# Reading a nanobody interface with a DUF192 domain-containing protein

Target, a DUF192 domain-containing protein from Elusimicrobiota: MKCTLKRTGEVLAKEVEIANTYFTRLKGLMFRRGLEPGKGLLLDPCPQIHTCFMRFNIDAVFFNKDGLVLYVAEQMKPWRFGRFVRGSRYTLELPGGTLAGRVKKGDEVLLS

Starting nanobody (VHH): QVQLQESGGGLVQAGGSLRLSCAASGSISSINAMGWYRQAPGKEREFVATIEWDGDTNYADSVKGRFTISRDNAKNTVYLQMNSLKPEDTAVYYCAVFVLRFGGPLVLDIYWGQGTQVTVSS

Co-folded model of the target and the binder:
Amino acid sequence: MKCTLKRTGEVLAKEVEIANTYFTRLKGLMFRRGLEPGKGLLLDPCPQIHTCFMRFNIDAVFFNKDGLVLYVAEQMKPWRFGRFVRGSRYTLELPGGTLAGRVKKGDEVLLS
Amino acid sequence: QVQLQESGGGLVQAGGSLRLSCAASGSISSINAMGWYRQAPGKEREFVATIEWDGDTNYADSVKGRFTISRDNAKNTVYLQMNSLKPEDTAVYYCAVFVLRFGGPLVLDIYWGQGTQVTVSS
Repeated sequence: MKCTLKRTGEVLAKEVEIANTYFTRLKGLMFRRGLEPGKGLLLDPCPQIHTCFMRFNIDAVFFNKDGLVLYVAEQMKPWRFGRFVRGSRYTLELPGGTLAGRVKKGDEVLLS
Repeated sequence: QVQLQESGGGLVQAGGSLRLSCAASGSISSINAMGWYRQAPGKEREFVATIEWDGDTNYADSVKGRFTISRDNAKNTVYLQMNSLKPEDTAVYYCAVFVLRFGGPLVLDIYWGQGTQVTVSS
């Protein structure tokens, strides 16, 4: 599965892993040494994240069930607690620096 | 239940040192990480440092090279050695204990101390 920014056609992640169980959502990217460029983790459902036990920075995109981006956190460091994002169904986690300002609240993403 | 006892805060002049301690006790089978967060008046609680069960450490950029986190596993106690203190380090310092439980679902429990005041005068 991939994730695409609808406005520009840019591919945000070519290979998206899905975390849609309680265990996989809570575990997330904990304890991993990194996430390869072009890869992402989709947390479903996920209105809030933390980075406890993480070993690298991430970018995170929060969006609703229709693909509308509600919040973006870039370069989120380990051992941090994120805000609760009202209305968010999904969070896409990417390697830190992947977004580089390309995605804003109000943009739309497509999972395909 | 986990109880946390913090100590070592106080008033110190800029450039000085303090050592914070936090001892964990109670119904604990295994602590996966211990750490320190701080909160200055009018600001959100911010990360300072953590140490994991295997000794792996992480520090906020603002304290790297000045603060050292360590742990005594036999006493379930974490320490924060704070050197070259600056007025910007003035805050209430909170001990945090992270416990991962595996019993089907994975659960993360976080226990917080009541905090200890650190005041750095210029």

The target site combines helical residues Y22, F23, L26 and K27 with loop residues M30, F31, H50, C52, F53, R55, K77, W79, R80 and F81. The nanobody starts with CDR3 reaching the helical part, CDR2 beside R55 and W79, and its framework against K77 and W79 through F81.

All structures and binding outcomes here are computed predictions, with no assay behind them. Numbering runs sequentially along each chain, without an antibody numbering scheme. Mutations are always in the nanobody, and each variant is built from and compared with the incumbent, the best design so far.

## CDR2 beside target R55

D56I leaves predicted binding about the same. The CDR2 aspartate forms a salt bridge with target R55, whereas isoleucine only grazes that arginine. Binder E52, which also pairs with R55, picks up packing against target F53. The starting design remains the incumbent.

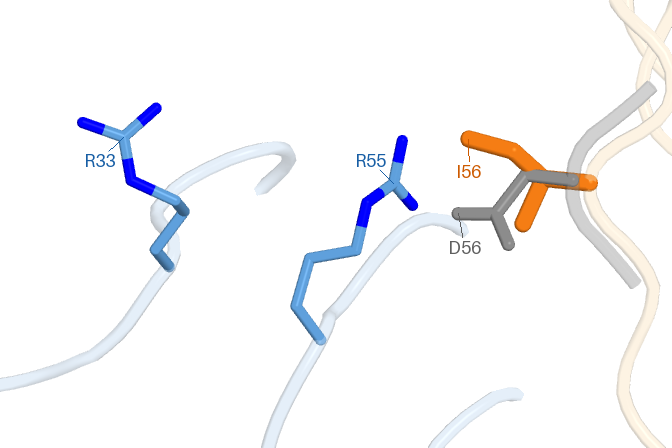
D56I near target R33 and R55, with the old side chain gray, the new one orange and target residues blue. Dashes in these pictures mark polar contacts in a single prediction; the discussion ignores those that don't recur across predictions.

D56T is also expected to make little difference, and is not kept. Threonine gives up the salt bridge and finds no lasting contact. With two chemically different replacements tolerated, this charge pair appears dispensable, perhaps because E52 already offers target R55 a partner.

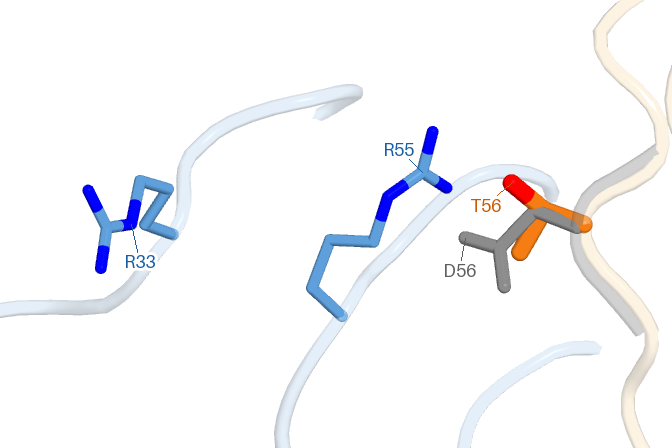
D56T with target R33 and R55.

## CDR3 along the helix and nearby loops

N32D, N58K, L106S and L108T together are predicted to impair binding severely. In the incumbent, these positions touch target F53, W79, the F23/L26 pair and H50, respectively. The variant cannot be placed reliably, so its contacts are unknown. Swapping two CDR3 leucines for small polar residues plausibly removes useful hydrophobic surface, but the blame cannot be divided.

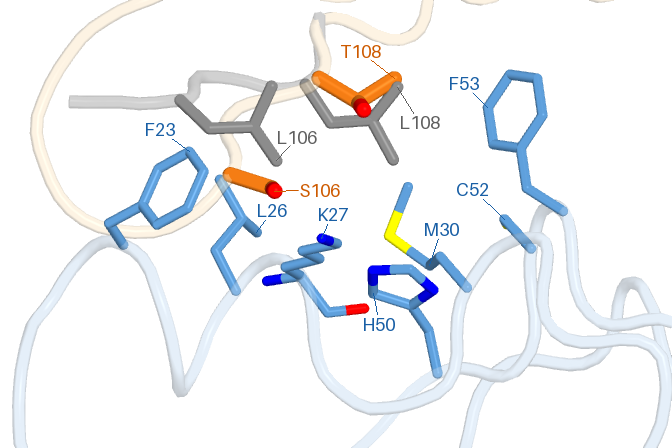
L108T and L106S laid onto the earlier design's pose, near target F23, L26, H50 and C52.

With D56T, L100I and L106F, the modelled interface holds roughly steady. Binder I100 keeps the leucine's contacts with target M30, F31 and F53, and F106 still covers target F23 and L26. T56 again has no stable partner, and binder P105 leaves target Y22. These hydrophobic exchanges seem tolerated, but the incumbent stays.

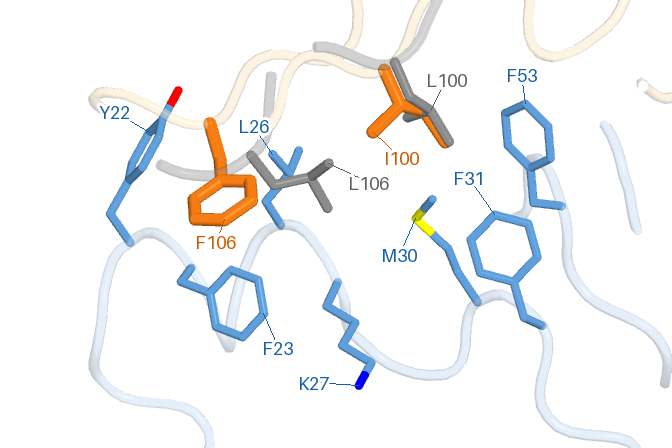
L100I and L106F among target F23, L26, M30, F31 and F53.

The variant carrying E52Q, L100R and L106F is expected to be a weaker binder, and yields no trustworthy pose. Glutamine removes the charge that pairs with target R55, while arginine brings a charge to the position facing target M30, F31 and F53. Either could be costly. L106F is less suspect, having just appeared in a neutral combination.

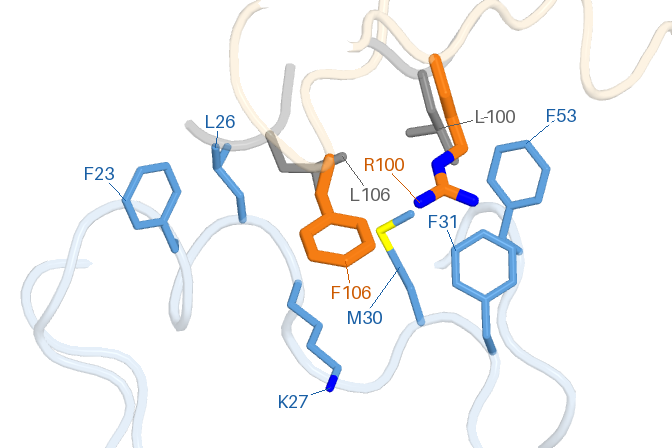
L106F and L100R with target F23, L26, M30, F31 and F53.

D56N, L106P and V107T are predicted to improve binding, and all three enter the incumbent. Proline keeps the leucine's packing on target F23 and L26 and adds Y22, which binder P105 releases. N56 only brushes target R55, and T107 only brushes L26. Binder L108 gains target C52, while L100 loses M30. Proline's compact, rigid ring may seat the loop well against the helix, although this variant does not isolate its effect.

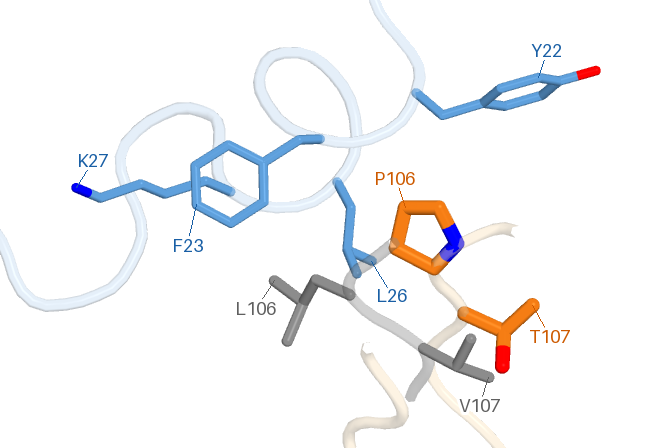
L106P and V107T beside target Y22, F23, L26 and K27.

L100S is expected to hurt. Leucine rests against target F31 and F53, while serine holds on to neither. Binder P106 also loses target Y22, though T107 now packs against L26. Since this is a lone mutation, it is good evidence that the aromatic patch favors a substantial nonpolar side chain at 100.

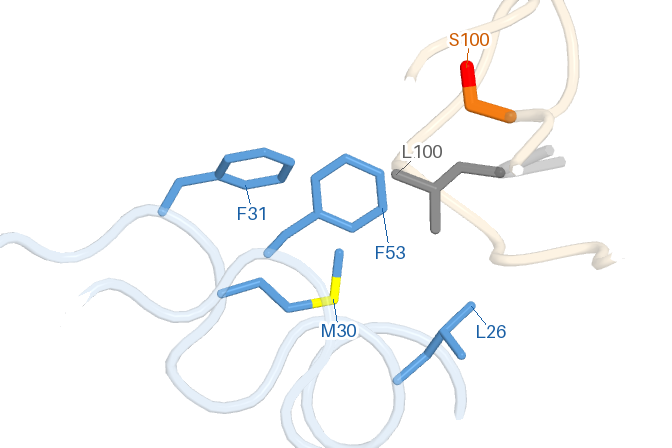
L100S with target L26, M30, F31 and F53.

## Across the CDR2 and CDR3 contacts

With E52F, N56W and L100I, the modelled interface deteriorates sharply. Binder F52 touches target F53, R55 and W79 but cannot form the glutamate's salt bridge. W56 leans on R55, and I100 trades target F31 for M30 while keeping F53. Binder I31 and W53 gain target F31, P105 regains Y22, and N32 loses F53. The added packing does not rescue the variant, possibly because R55 now faces bulky rings with no countercharge.

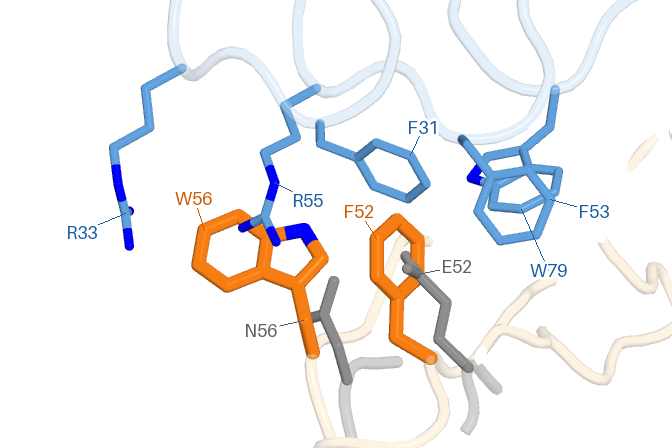
E52F and N56W near target F31, F53, R55 and W79.

N56S, P106L and T107I give what is expected to be a weaker binder. Serine loses the faint contact with target R55, and I107 merely skims target Y22 and L26. The restored leucine at 106 keeps F23 and L26 but touches K27 in place of Y22. Binder L100 recovers target M30 and P105 recovers Y22, resembling the starting arrangement.

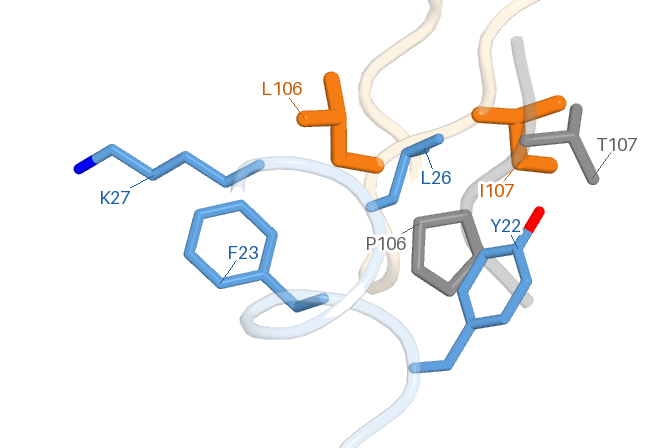
P106L and T107I with target Y22, F23, L26 and K27.

T50V, L100T and I110L are predicted to impair binding. Binder V50 still meets target W79 and L110 still meets F81, but T100 retains only F53, dropping F31. Elsewhere, binder P106 loses target Y22 and L108 loses C52. The smaller, more polar residue at 100 echoes the serine result, though the other mutations may contribute.

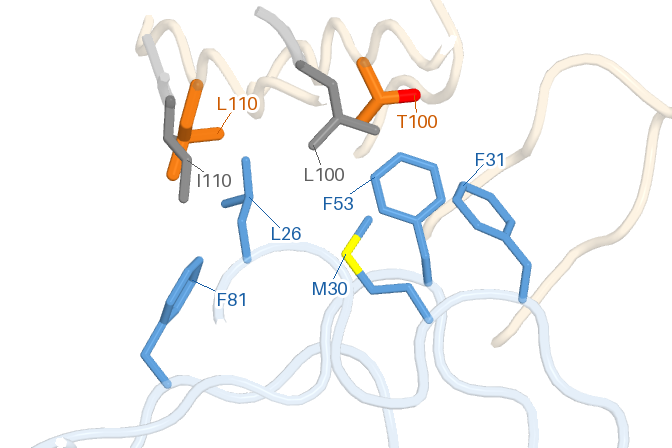
L100T and I110L with target M30, F31, F53 and F81.

P106L alone is expected to hurt. Leucine again exchanges target Y22 for K27 while keeping F23 and L26, and binder L100 and P105 regain M30 and Y22, respectively. This isolates a preference for proline in this background. Leucine offers ample hydrophobic surface, so the advantage probably lies in proline's shape or its restraint of the backbone.

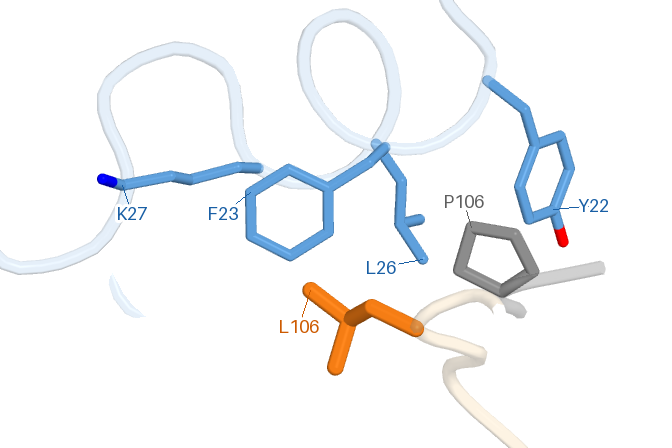
P106L against target Y22, F23, L26 and K27.

The modelled interface deteriorates with N56D, L100I and P106D. Aspartate at 56 barely reaches target R55 and does not recover the original salt bridge, while I100 preserves the contacts with target F31 and F53. The clearest change is at 106, where aspartate abandons target F23 and L26 and just grazes Y22. A carboxylate is likely a poor match for that nonpolar face.

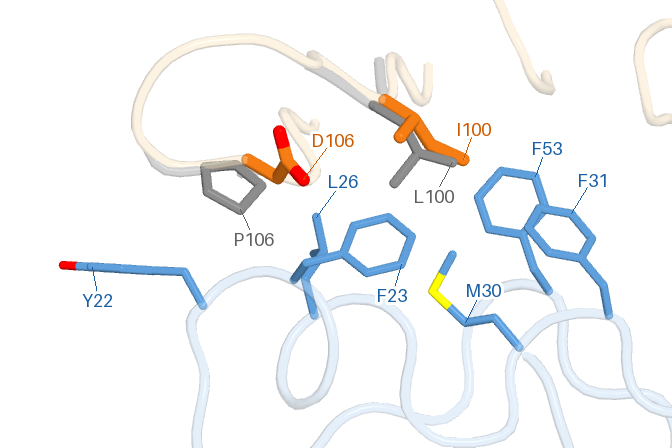
L100I and P106D with target Y22, F23, L26, F31 and F53.

E52T, F98I and L108R are expected to make a much weaker binder, with no dependable pose to inspect. In the incumbent, E52 pairs with target R55, F98 spans target C52, F53 and W79, and L108 lies against H50 and C52. Losing an acid and an aromatic ring while putting a charge into a packed position offers several possible explanations that cannot be separated.

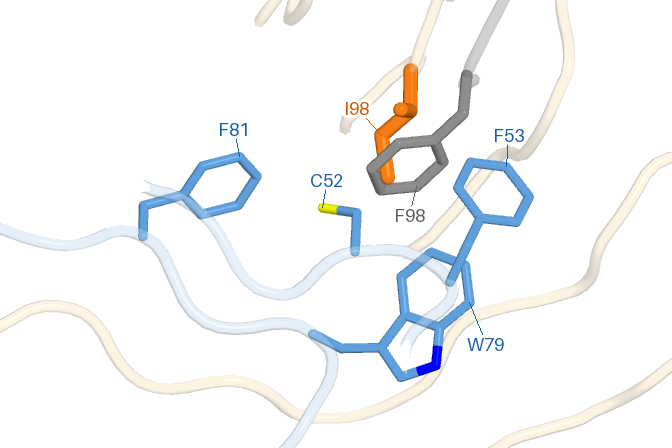
F98I with target C52, F53, W79 and F81.

N58P, L100F, T107Q and L108Y are predicted to impair binding heavily, and again the placement is too uncertain to read contacts. Proline could distort the backbone where binder N58 meets target W79. Larger rings at 100 and 108 could crowd the target's F31/F53 and H50/C52 surfaces. Binder T107 has little contact to lose, but no mutation is individually implicated.

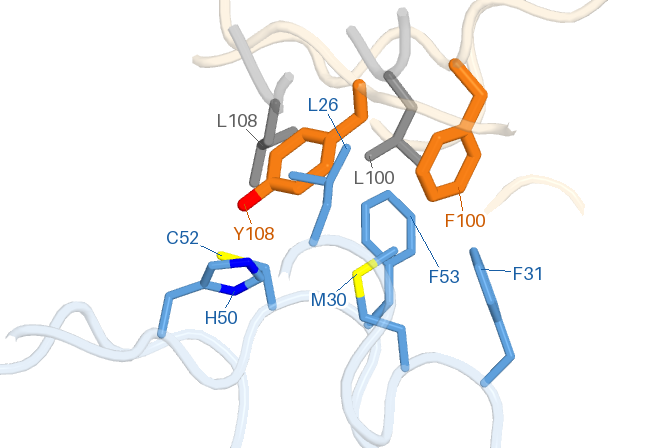
L108Y and L100F near target F31, H50, C52 and F53.

## The CDR3 tip and neighboring loops

P105H is expected to help, and is carried into the incumbent. Neither the proline nor the histidine has a persistent target contact in this comparison, though binder L100 regains target M30. Direct contacts at 105 do not explain the gain. Removing the proline next to P106 may let the loop settle differently.

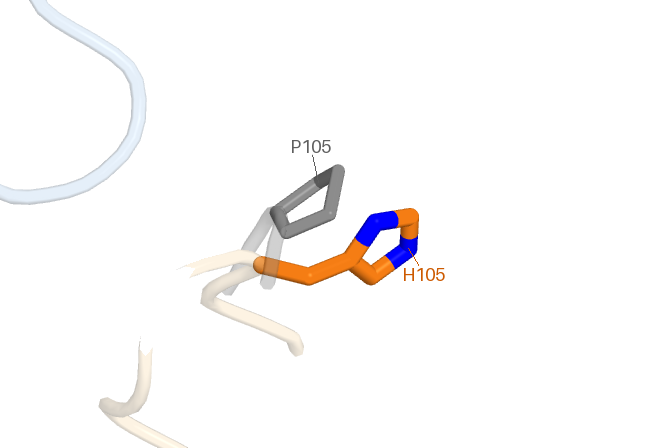
P105H, with no target residue close enough to be drawn.

With N32D, D54G, N56R and V99S, the modelled interface improves, and all four are kept. Binder D32 packs against target F53 as the asparagine did, while positions 54 and 99 have no steady contact before or after. R56 turns a glancing contact with target R55 into packing, despite the like charges, and binder F102 gains target K27. Arginines can stack, and nearby binder E52 may offset the repulsion, but no single mutation can be credited.

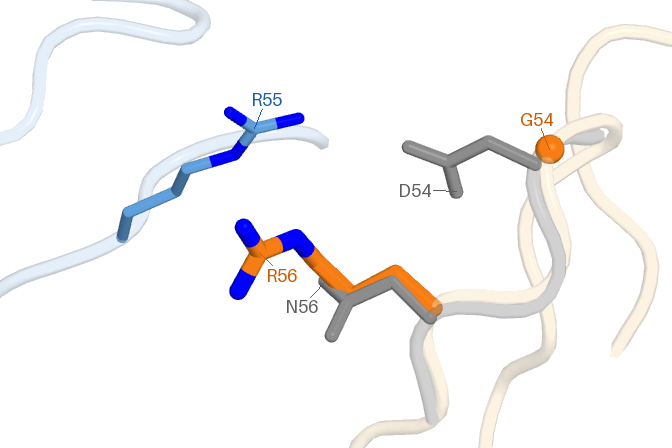
N56R and D54G with target R55.

F98Y, H105M and P106S are predicted to weaken binding. Tyrosine keeps the phenylalanine's contacts with target C52, F53 and W79. Binder H105 touches target Y22 in the current incumbent, and methionine does likewise. Serine at 106 retains Y22 and L26 but loses F23. That loss fits the preference for proline, although the added hydroxyl at 98 or the change at 105 could also matter.

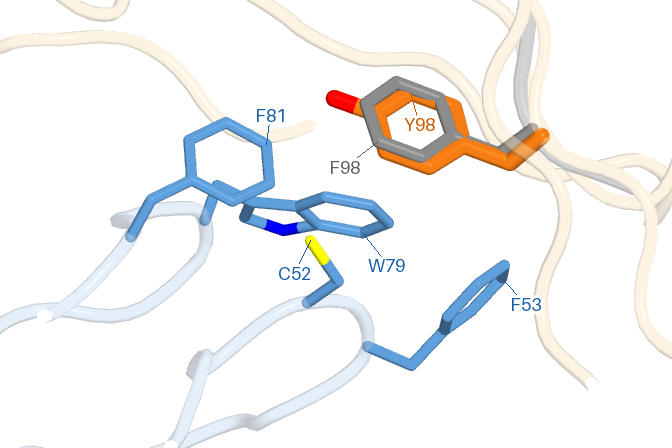
F98Y with target C52, F53, W79 and F81.

P106N is expected to hurt badly. Of the proline's target partners, Y22, F23 and L26, asparagine keeps only L26, and binder F102 loses target K27 too. A polar amide apparently replaces neither the ring's nonpolar packing nor its hold on the loop, so the incumbent stays.

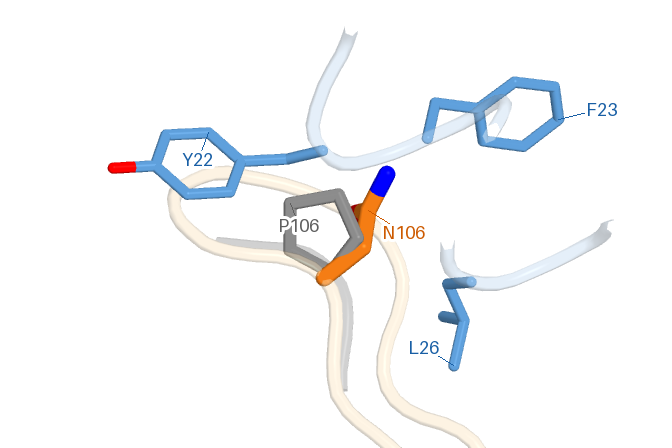
P106N beside target Y22, F23 and L26.

## The whole interface

The best design is the incumbent formed by adding N32D, D54G, N56R and V99S: QVQLQESGGGLVQAGGSLRLSCAASGSISSIDAMGWYRQAPGKEREFVATIEWGGRTNYADSVKGRFTISRDNAKNTVYLQMNSLKPEDTAVYYCAVFSLRFGGHPTLDIYWGQGTQVTVSS

Relative to the start, it carries N32D, D54G, D56R, V99S, P105H, L106P and V107T. It is expected to be a much stronger binder, and its interface is modelled with confidence.

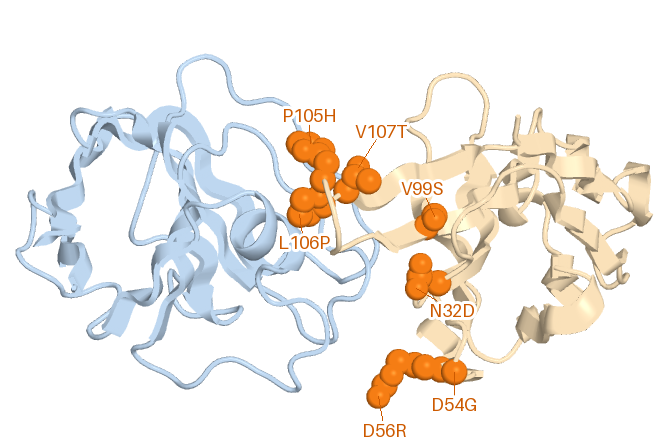
The final complex, with the target pale blue, the binder pale orange and side chains that differ from the start shown as orange spheres.

The predictions favor nonpolar CDR3 packing across the helix and adjacent loops. The clearest preferences are proline at binder 106, against target Y22, F23 and L26, and leucine at 100, against M30, F31 and F53, where isoleucine also seems tolerable. Histidine is favored over proline at 105. Binder F102 adds cover on target F23, L26 and K27. F98 and L108 are worth retaining around target C52, although they are only changed in combinations.

Around target R55, the predictions favor keeping the acid at binder 52: every variant replacing it fares worse, though always alongside other mutations. Position 56 needs no acid, and accepts arginine in the best design.

The remaining interface persists from the start, so its preferences are less well tested. Binder A33, F47, T50 and N58 surround target W79, with hydrogen bonds from T50 to W79 and from Y37 to its backbone. Binder Y37, I110 and W112 cover target F81, and D61 pairs with K77.

The predictions argue against small polar residues at binder 100 and 106 and, more tentatively, against charges at 100, 106 or 108 and extra aromatic bulk at 52, 100 or 108.